# Designing a minibinder for a photolyase/cryptochrome domain

The target, a photolyase/cryptochrome alpha/beta domain-containing protein from Protostomia: MSAGTITCRRNKKMTKRSIHWFRKGLRLHDNPALLAACENAVDVKPIFILDPWFASNARVGVNRWRFLLQTLQNLDQSLKKYNSRLHVVRGTPGEVFPELFKQWETTHLTFELDIEPYAKVRDAAVKALSEKSGVEVMTFVSNTLYDTEK

The starting binder, 69 residues long: SEEERREEAKKIAEKALEDFLKKSKGASPGEVNLLFFKAMEIWIDAVEGATLEDAIKVFRKILDEYEAQ

Predicted starting complex, target first:
């Protein structure tokens, strides 16, 4: 029996709605986590979180702030070339993500792994709260070395 | 009114930047970081609908003013 008419009627709705969380890898190229956020997604929200951590742990002077601001501006301009933009959100990740997940109906969260001890603790907490919200977390190593995430 | 809300927001945002400049004079690097971060938070909360480009221009300008004093 022919299935030709059945195959023509399938209307697939992609429900993947991604947040890509920029931290250190503030770039679009060579970014596997960003590619994963985009794959088959109907919506991608690139974000940067202005976490109070930056103020309490940053002991360098005004030049570090100036560099970060310029980098964020460049990133936003690059995203606009793809009809997107950078969403800068203030707060801690634990405060920010539950609200964003609800507001944007997020299904996937992506970010590059950070091996610093404080980042490992932070990222583990974010992964746990994301899973409670039904959000799949996908993480990637930023270079070609070994993937230590299991 | 919407016009009154926008005018009030501008005053709050401008005051946050002015407070940063005043309080950061002679402050330690760590205190400057905290003061600058607080000014950004207040500005962002007050100025709804500002583009990231506009916000960054404001923040870079205030850092230039800080270094000039």
């Amino acid at each position: 029996m022919s299935a030709g008419t059945i195959t023509c009627r399938r209307n697939k709705k992609m429900t993947k709605r991604s947040i890509h969380w920029f931290r250190k890898g503030l770039r679009l190229h060579d970014n596997p986590a960003l590619l994963a956020a985009c794959e088959n997604a109907v919506d991608v929200k690139p974000i940067f979180i202005l976490d109070p951590w930056f103020a309490s742990n940053a002991r360098v002077g005004v030049n570090r702030w100036r560099f970060l601001l310029q980098t964020l501006q460049n990133l936003d301009q690059s995203l606009k070339k793809y009809n997107s933009r950078l969403h800068v959100v203030r707060g801690t990740p634990g405060e920010v993500f539950p609200e964003l997940f609800k507001q944007w109906e997020t299904t996937h969260l992506t970010f590059e792994l950070d091996i610093e001890p404080y980042a490992k603790v932070r990222d583990a907490a974010v992964k746990a709260l994301s899973e409670k919200s039904g959000v799949e977390v996908m993480t990637f190593v930023s270079n070609t070395l070994y993937d230590t995430e299991k | 009114s919407e016009e009154e809300r926008r005018e009030e927001a501008k005053k709050i945002a401008e005051k946050a930047l002015e407070d940063f400049l005043k309080k950061s004079k002679g402050a330690s690097p760590g205190e400057v970081n905290l003061l600058f971060f607080k000014a950004m938070e207040i500005w962002i909360d007050a100025v709804e609908g500002a583009t990231l480009e506009d916000a960054i221009k404001v923040f870079r300008k205030i850092l230039d003013e800080y270094e000039a004093q």

The target's site includes a helical stretch carrying Val62, Trp65, Arg66, Leu69, Gln70 and Gln73, and strands carrying Leu50, Val88 and Arg90. The binder faces it with its second and third helices. All structures and binding effects here are computed, not measured.

Every replacement is in the binder. Each variant is made from the best design so far and compared with it, and its replacements carry forward only if it takes that place.

## Asp45 to Tyr, Glu67 to Lys

Problem: Asp45 forms a salt bridge with target Arg90; Glu67 forms one with target Arg66 and touches Val62. Rate this pair: does it help, hurt or leave binding unchanged?

Solution: It hurts predicted binding badly, and no reliable complex emerges. Removing acids beside both arginines, and adding a like charge, probably costs electrostatic attraction.

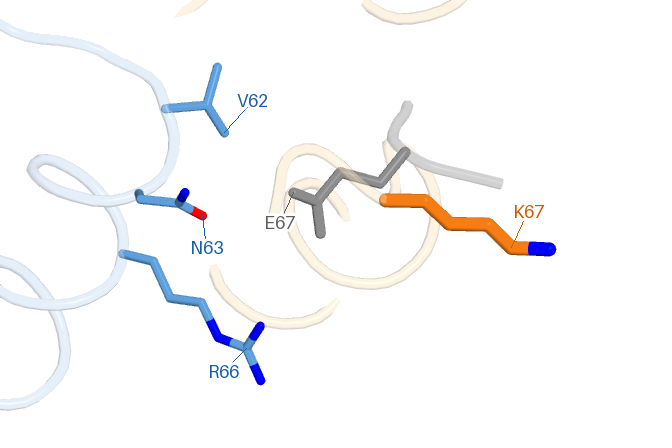
Glu67 to Lys near target Val62, Asn63 and Arg66, with the old side chain gray, the new one orange and target residues blue. The close-ups each come from a single predicted structure, whose polar contacts are dashed; the description keeps to bonds found in a majority of the models.

## Leu17 to Ala, Ala50 to Pro, Glu53 to Ser, Arg60 to Leu

Problem: Leu17 and Ala50 have no stable partners, and Glu53 grazes target Gln73 and Lys80. Arg60 lies against target Leu69 and hydrogen-bonds to Gln70 and Gln73. Evaluate the variant: better binder, worse or equivalent?

Solution: A better binder in prediction, it becomes the best design so far. Leu60 nestles against target Arg66, Leu69 and Gln70, Ser53 makes a backbone hydrogen bond with Gln73, and Pro50 brushes Arg85. Leucine may suit this spot by adding nonpolar contact and removing a positive charge near target Arg66, though no replacement is isolated.

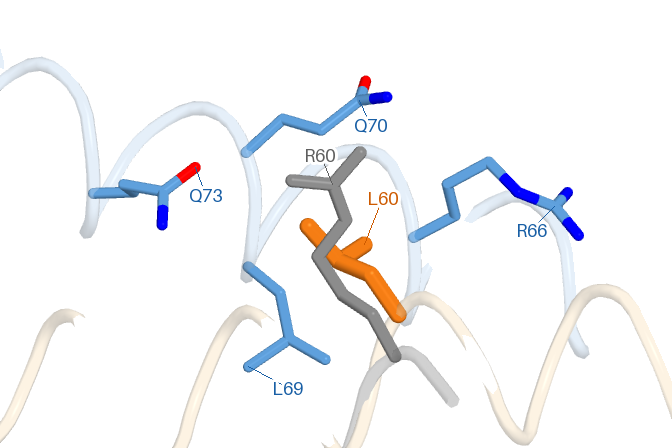
Arg60 to Leu among target Arg66, Leu69, Gln70 and Gln73.

## Lys22 to Glu, Phe37 to His, Glu41 to Met, Leu63 to Ala

Problem: Phe37 sits among target Leu50, Asp51, Pro52, Phe54, Ala55 and Trp65. Glu41 pairs with target Arg90, Leu63 meets Val62, Trp65 and Arg66, and Lys22 has no lasting partner. True or false: this variant is a weaker binder.

Solution: True, it is predicted to be far weaker, with no trustworthy pose. Polar histidine and tiny alanine probably strip away much of the hydrophobic cover around target Trp65.

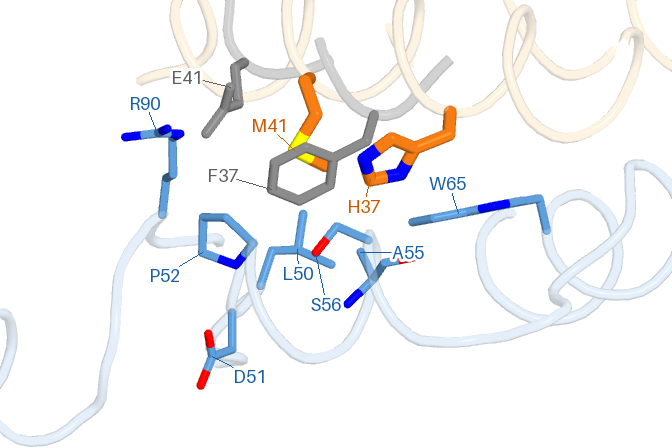
Phe37 to His and Glu41 to Met near target Leu50, Pro52, Trp65 and Arg90.

## Lys10 to Leu, Ile44 to Val

Problem: Lys10 makes no regular contact, while Ile44 rests on target Leu50, Val88 and Arg90. Does the variant outperform the best design so far?

Solution: Yes, it is predicted to, and both replacements carry forward. Val44 trades target Leu50 for Val89, keeping Val88 and Arg90. The shorter side chain may fit the strand better, although Leu10, still off the interface, could contribute through the binder's fold.

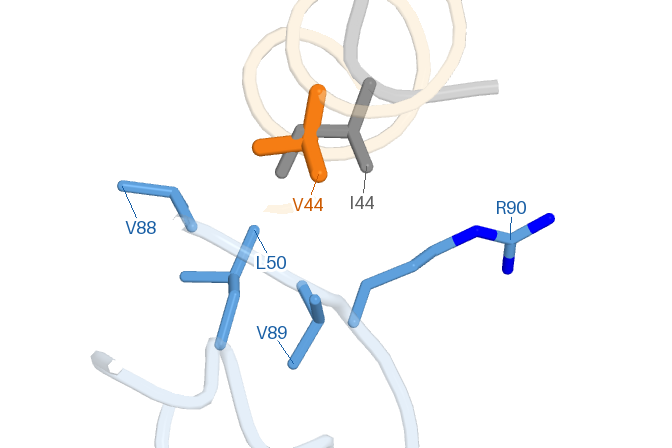
Ile44 to Val beside target Leu50, Val88, Val89 and Arg90.

## Asn33 to Ile, Tyr66 to Val, Glu67 to Asp

Problem: Asn33 hydrogen-bonds to target Trp65 and the backbone of Phe54, Ala55 and Asn57. Tyr66 and Glu67 touch target Val62, and Glu67 pairs with Arg66. Briefly: the effect on binding?

Solution: Predicted binding is severely impaired, and the placement becomes uncertain. Isoleucine's side chain cannot make asparagine's hydrogen bonds, and the other, shorter side chains may fall short of their partners.

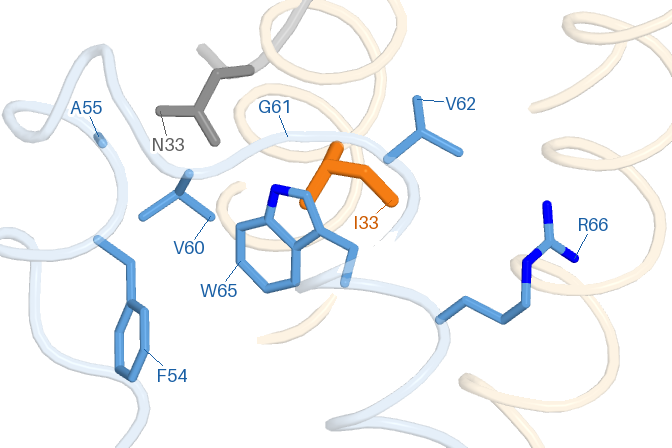
Asn33 to Ile, overlaid on the earlier design's pose, near target Phe54, Ala55, Val60 and Trp65.

## Leu34 to Glu, Ile56 to Met, Phe59 to His, Leu63 to Phe

Problem: Leu34 skims target Ala55, and Phe59 skims Leu69. Ile56 contacts target Leu69, Leu72 and Gln73; Leu63 contacts Val62, Trp65 and Arg66. Rate the set: helpful, harmful or neutral?

Solution: Very harmful to predicted binding. Met56 keeps the same partners and His59 meets target Leu69, but Phe63 loses Trp65, and binder Asn33 loses hydrogen bonds. The bulky ring may shift the binder's seating.

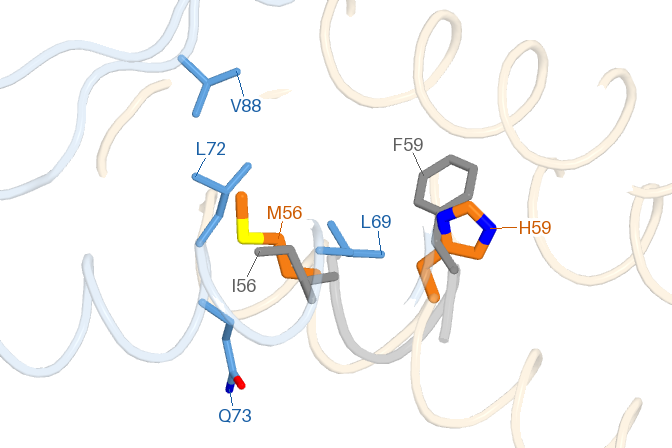
Ile56 to Met and Phe59 to His near target Leu69, Leu72 and Gln73.

## Gly49 to Asp, Leu63 to Met

Problem: Gly49, in a loop, lightly touches target Lys80 and Arg85, while Leu63 lies against Val62, Trp65 and Arg66. Evaluate the variant: better, worse or equivalent?

Solution: It is modelled as a much worse binder. Yet Asp49 gains a salt bridge with target Arg85 and Met63 keeps leucine's partners, so contacts do not explain the loss. The loop may need glycine's flexibility.

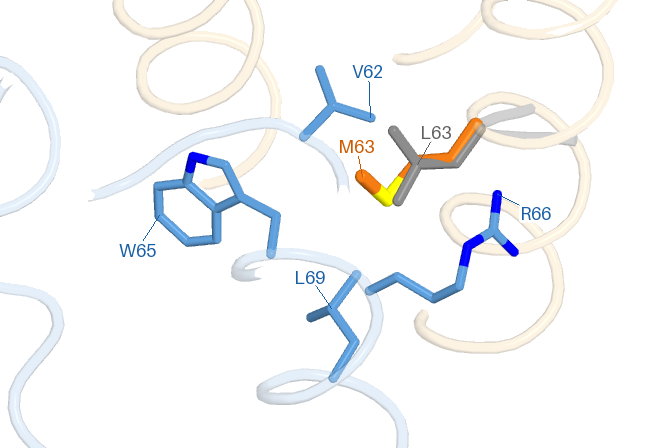
Leu63 to Met beside target Val62, Trp65, Arg66 and Leu69.

## Glu41 to Leu, Pro50 to Ile

Problem: Glu41 forms a salt bridge with target Arg90, and Pro50 grazes Lys80. True or false: these replacements weaken binding.

Solution: True, predicted binding falls sharply. Leu41 touches target Leu50 and Arg90 without the salt bridge, and Ile50 has no stable partner. Either replacement could be responsible; proline may help shape the binder's loop.

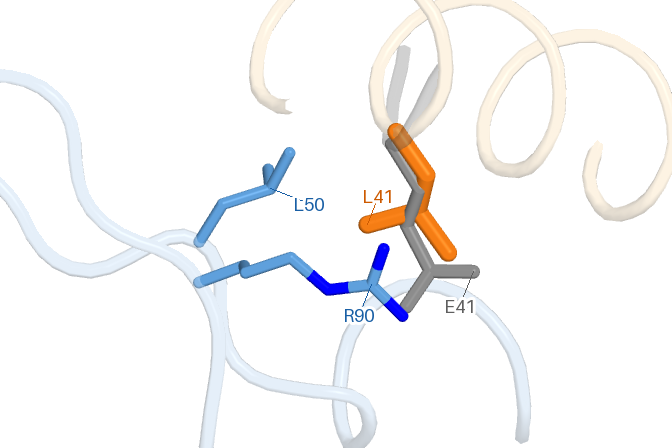
Glu41 to Leu near target Leu50 and Arg90.

## Glu41 to Ile, Leu60 to Phe, Tyr66 to Phe

Problem: Glu41 pairs with target Arg90, Leu60 meets Arg66, Leu69 and Gln70, and Tyr66 covers Val62. Does this variant outperform the best design so far?

Solution: No, it underperforms greatly in prediction. Ile41 contacts target Leu50 and Arg90, and Phe66 retains Val62, but Phe60 loses Arg66. A ring may fit that spot less well than leucine.

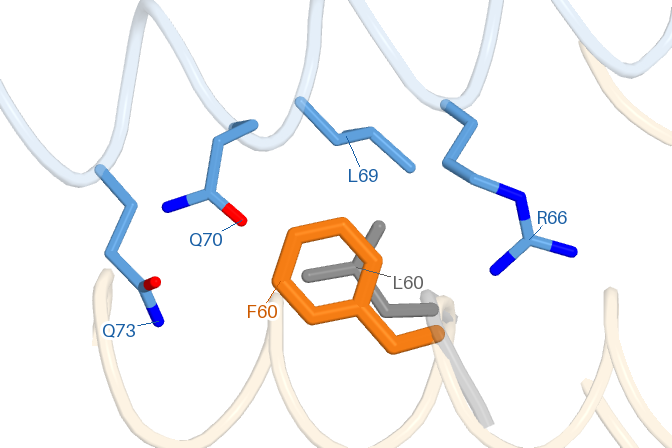
Leu60 to Phe among target Arg66, Leu69, Gln70 and Gln73.

## Asn33 to Met, Glu67 to Asn

Problem: Asn33 hydrogen-bonds to the target's backbone and Trp65, while Glu67 meets target Val62 and Arg66. Briefly: what happens to binding?

Solution: It is predicted to suffer greatly, with no dependable pose. Methionine cannot reproduce the amide's hydrogen bonds and asparagine cannot form a salt bridge, so both losses may contribute.

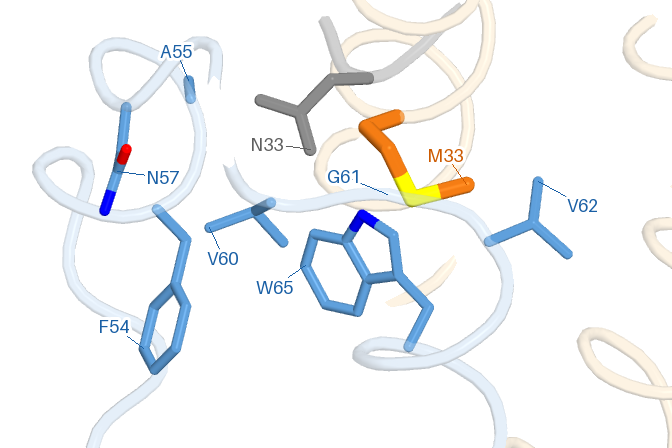
Asn33 to Met, overlaid on the earlier design's pose, near target Phe54, Ala55, Asn57 and Trp65.

## Phe36 to Leu, Asp64 to Glu, Glu67 to Ala

Problem: Phe36 spans target Trp65 and Leu69. Both acids pair with target Arg66, and Glu67 also touches Val62. Rate the set: helps, hurts or neutral?

Solution: It hurts computed binding greatly. Glu64 preserves its salt bridge, but Leu36 loses target Leu69 and Ala67 loses its partners. Shorter side chains probably leave the target helix less covered.

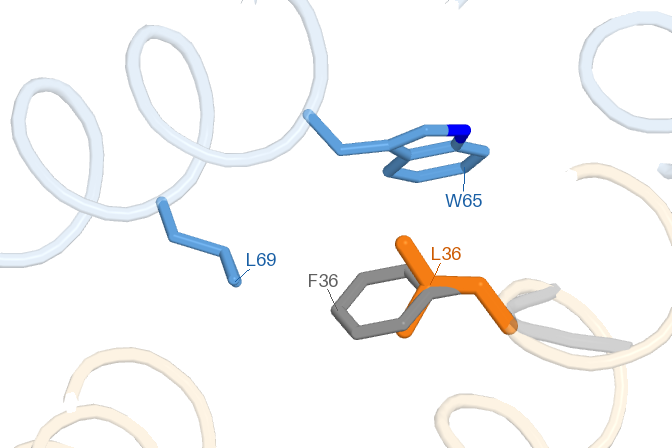
Phe36 to Leu beside target Trp65 and Leu69.

## Ile56 to Tyr, Lys57 to Arg, Asp64 to Gly, Tyr66 to His

Problem: Ile56 contacts target Leu69, Leu72 and Gln73, and Lys57 brushes Gln73. Asp64 pairs with target Arg66, and Tyr66 covers Val62. Evaluate the variant: better, worse or equivalent?

Solution: A far worse binder, as predicted here. Tyr56 loses target Leu69, Gly64 loses the salt bridge, and His66 only skims Val62. Binder Leu52 also leaves target Asp76 and Leu86. Tyrosine may crowd the interface, while glycine may destabilize the binder's helix.

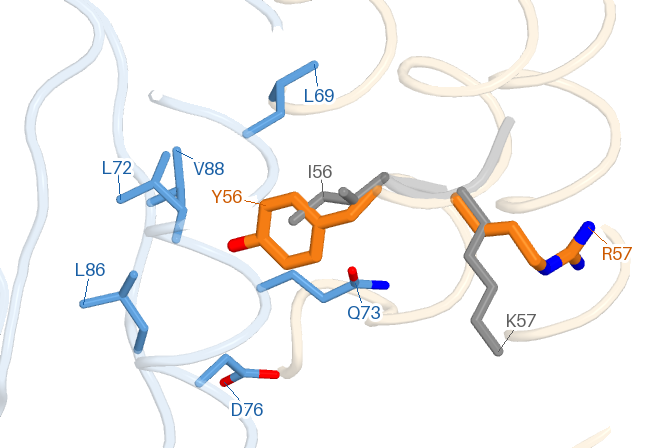
Ile56 to Tyr and Lys57 to Arg near target Leu69, Leu72, Gln73 and Asp76.

## Asn33 to Val, Leu52 to His

Problem: Asn33 hydrogen-bonds to the target's backbone and Trp65; Leu52 rests against target Asp76, Leu86 and Val88. True or false: the variant binds more weakly.

Solution: True, it is expected to be much weaker. Val33 touches target Gly61 and Trp65 without hydrogen bonding, and His52 finds no lasting partner. Each position probably receives the opposite polarity to what its surroundings favor.

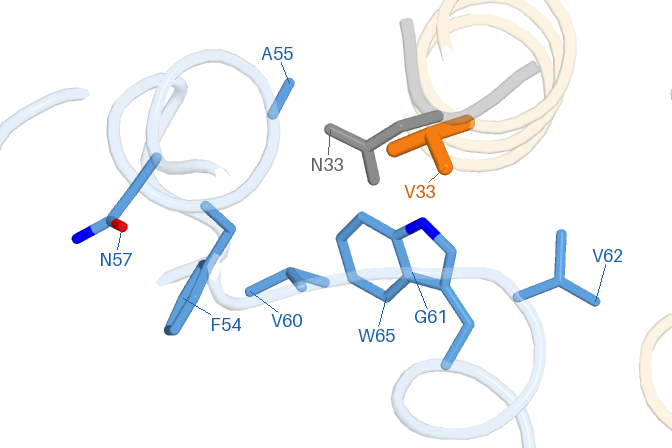
Asn33 to Val near target Phe54, Ala55, Gly61 and Trp65.

## Phe36 to Tyr, Leu52 to Phe

Problem: Phe36 contacts target Trp65 and Leu69, and Leu52 contacts Asp76, Leu86 and Val88. Does the variant outperform the best design so far?

Solution: No, its predicted binding is worse. Tyr36 keeps both partners, while Phe52 exchanges target Leu86 for Leu72. The larger side chain may fit less neatly, or tyrosine's hydroxyl may be unwelcome.

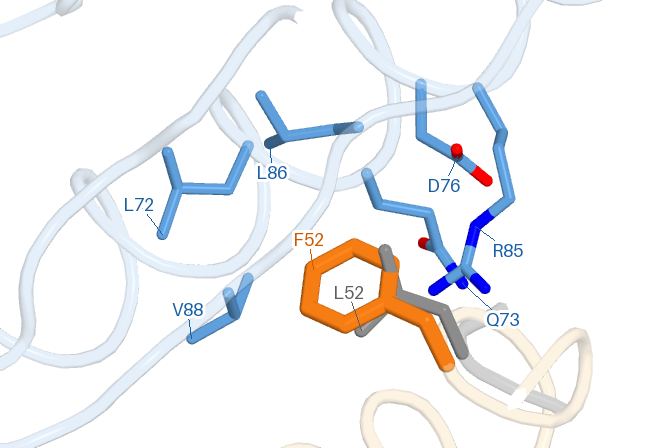
Leu52 to Phe among target Leu72, Asp76, Leu86 and Val88.

## Phe36 to Leu, Pro50 to Lys

Problem: Phe36 reaches target Trp65 and Leu69, while Pro50 grazes Lys80. Briefly: the effect on binding?

Solution: A large predicted loss. Leu36 again misses target Leu69, and Lys50 brushes Lys80 and Arg85. Reduced packing and charge repulsion are both plausible causes.

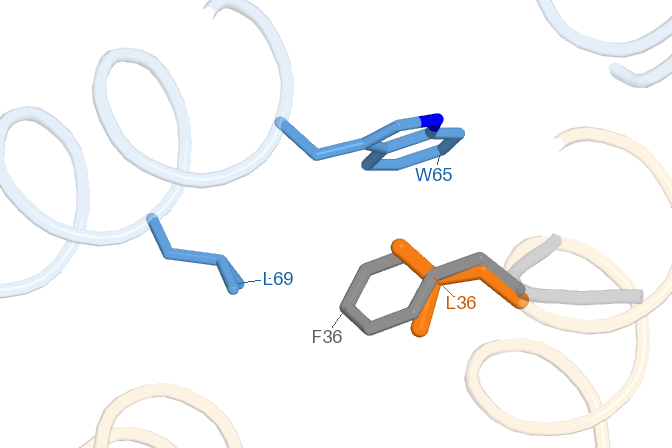
Phe36 to Leu with target Trp65 and Leu69.

## Met40 to Leu, Glu41 to Val, Val47 to Asp

Problem: Met40 touches target Leu50, Trp65 and Leu69, Glu41 pairs with Arg90, and Val47 has no regular partner. Rate the set: helps, hurts or neutral?

Solution: It helps predicted binding and becomes the best design so far. Leu40 keeps target Leu50 and Trp65, Val41 lies against Arg90, and binder Pro50 settles onto Arg85. Asp47 stays off the interface. The contacts do not clearly explain the gain, but the salt bridge from position 41 is dispensable here, perhaps because binder Asp45 still pairs with target Arg90.

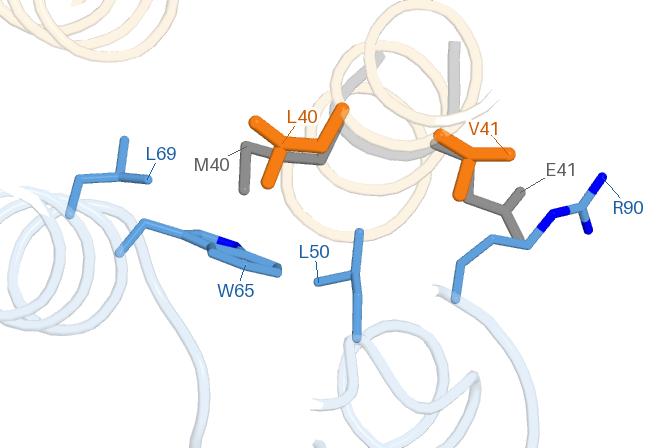
Met40 to Leu and Glu41 to Val near target Leu50, Trp65, Leu69 and Arg90.

## Phe36 to Arg, Phe59 to Leu

Problem: Phe36 covers target Trp65 and Leu69, and Phe59 skims Leu69. Evaluate the variant: better, worse or equivalent?

Solution: A far worse binder in prediction, with no credible placement. Arginine probably brings charge into a hydrophobic patch, and Leu59 may alter the binder's core.

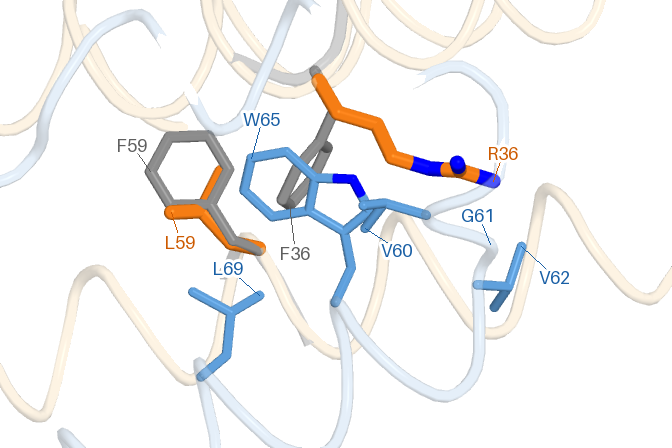
Phe36 to Arg and Phe59 to Leu near target Val62, Trp65 and Leu69.

## Ile56 to Leu, Leu60 to Phe, Leu63 to Ile

Problem: Ile56 meets target Leu69, Leu72 and Gln73; Leu60 meets Arg66, Leu69 and Gln70; Leu63 meets Val62, Trp65 and Arg66. True or false: these replacements weaken binding.

Solution: True, predicted binding weakens. Leu56 loses target Leu72, Phe60 trades Arg66 for Gln73, and Ile63 loses Trp65. All remain hydrophobic, which suggests that shape matters too.

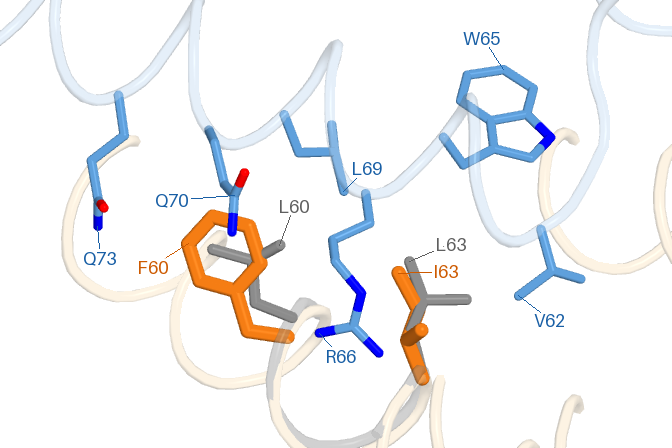
Leu60 to Phe and Leu63 to Ile near target Val62, Trp65, Arg66 and Leu69.

## What this target wants

The best design overall is the variant that introduces Leu40, Val41 and Asp47, and it also inherits Leu10, Ala17, Val44, Pro50, Ser53 and Leu60. It is predicted to bind far better than the start, with a confidently modelled interface.

Its sequence: SEEERREEALKIAEKAAEDFLKKSKGASPGEVNLLFFKALVIWVDADEGPTLSDAIKVFLKILDEYEAQ

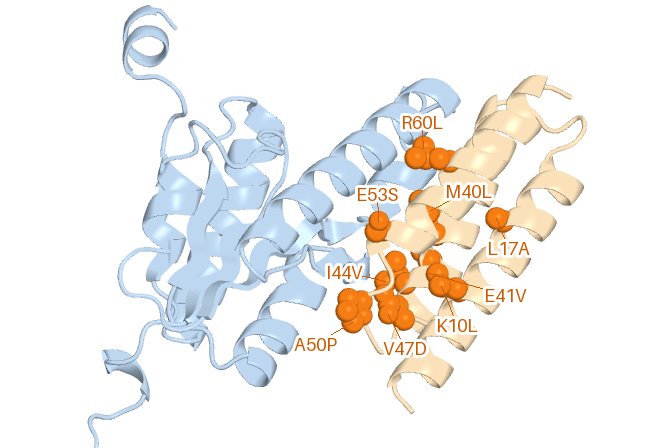
The whole final complex, with the target pale blue, the binder pale orange and side chains that differ from the start as orange spheres.

Because replacements come in groups, preferences at single positions are inferences. The predictions favor a hydrophobic center around target Leu50, Trp65 and Leu69, supplied by binder Phe36, Phe37 and Leu40. Along the binder's third helix they favor aliphatic Leu52, Ile56, Leu60 and Leu63, with Tyr66 over target Val62. Compact Val41 and Val44 suit the target strand bearing Arg90.

At the edges, they favor binder Asn33 for hydrogen bonds to the target's backbone and Trp65, Asp45 opposite target Arg90, and Asp64 opposite target Arg66. Binder Glu67 appears worth keeping, though it finally touches only target Val62, as do the loop's Gly49 and Pro50.

The predictions disfavor nonpolar replacements of binder Asn33, charged or strongly polar side chains at 36, 37 and 52, aromatic rings at 52, 56, 60 and 63, and positive charge facing the target's arginines.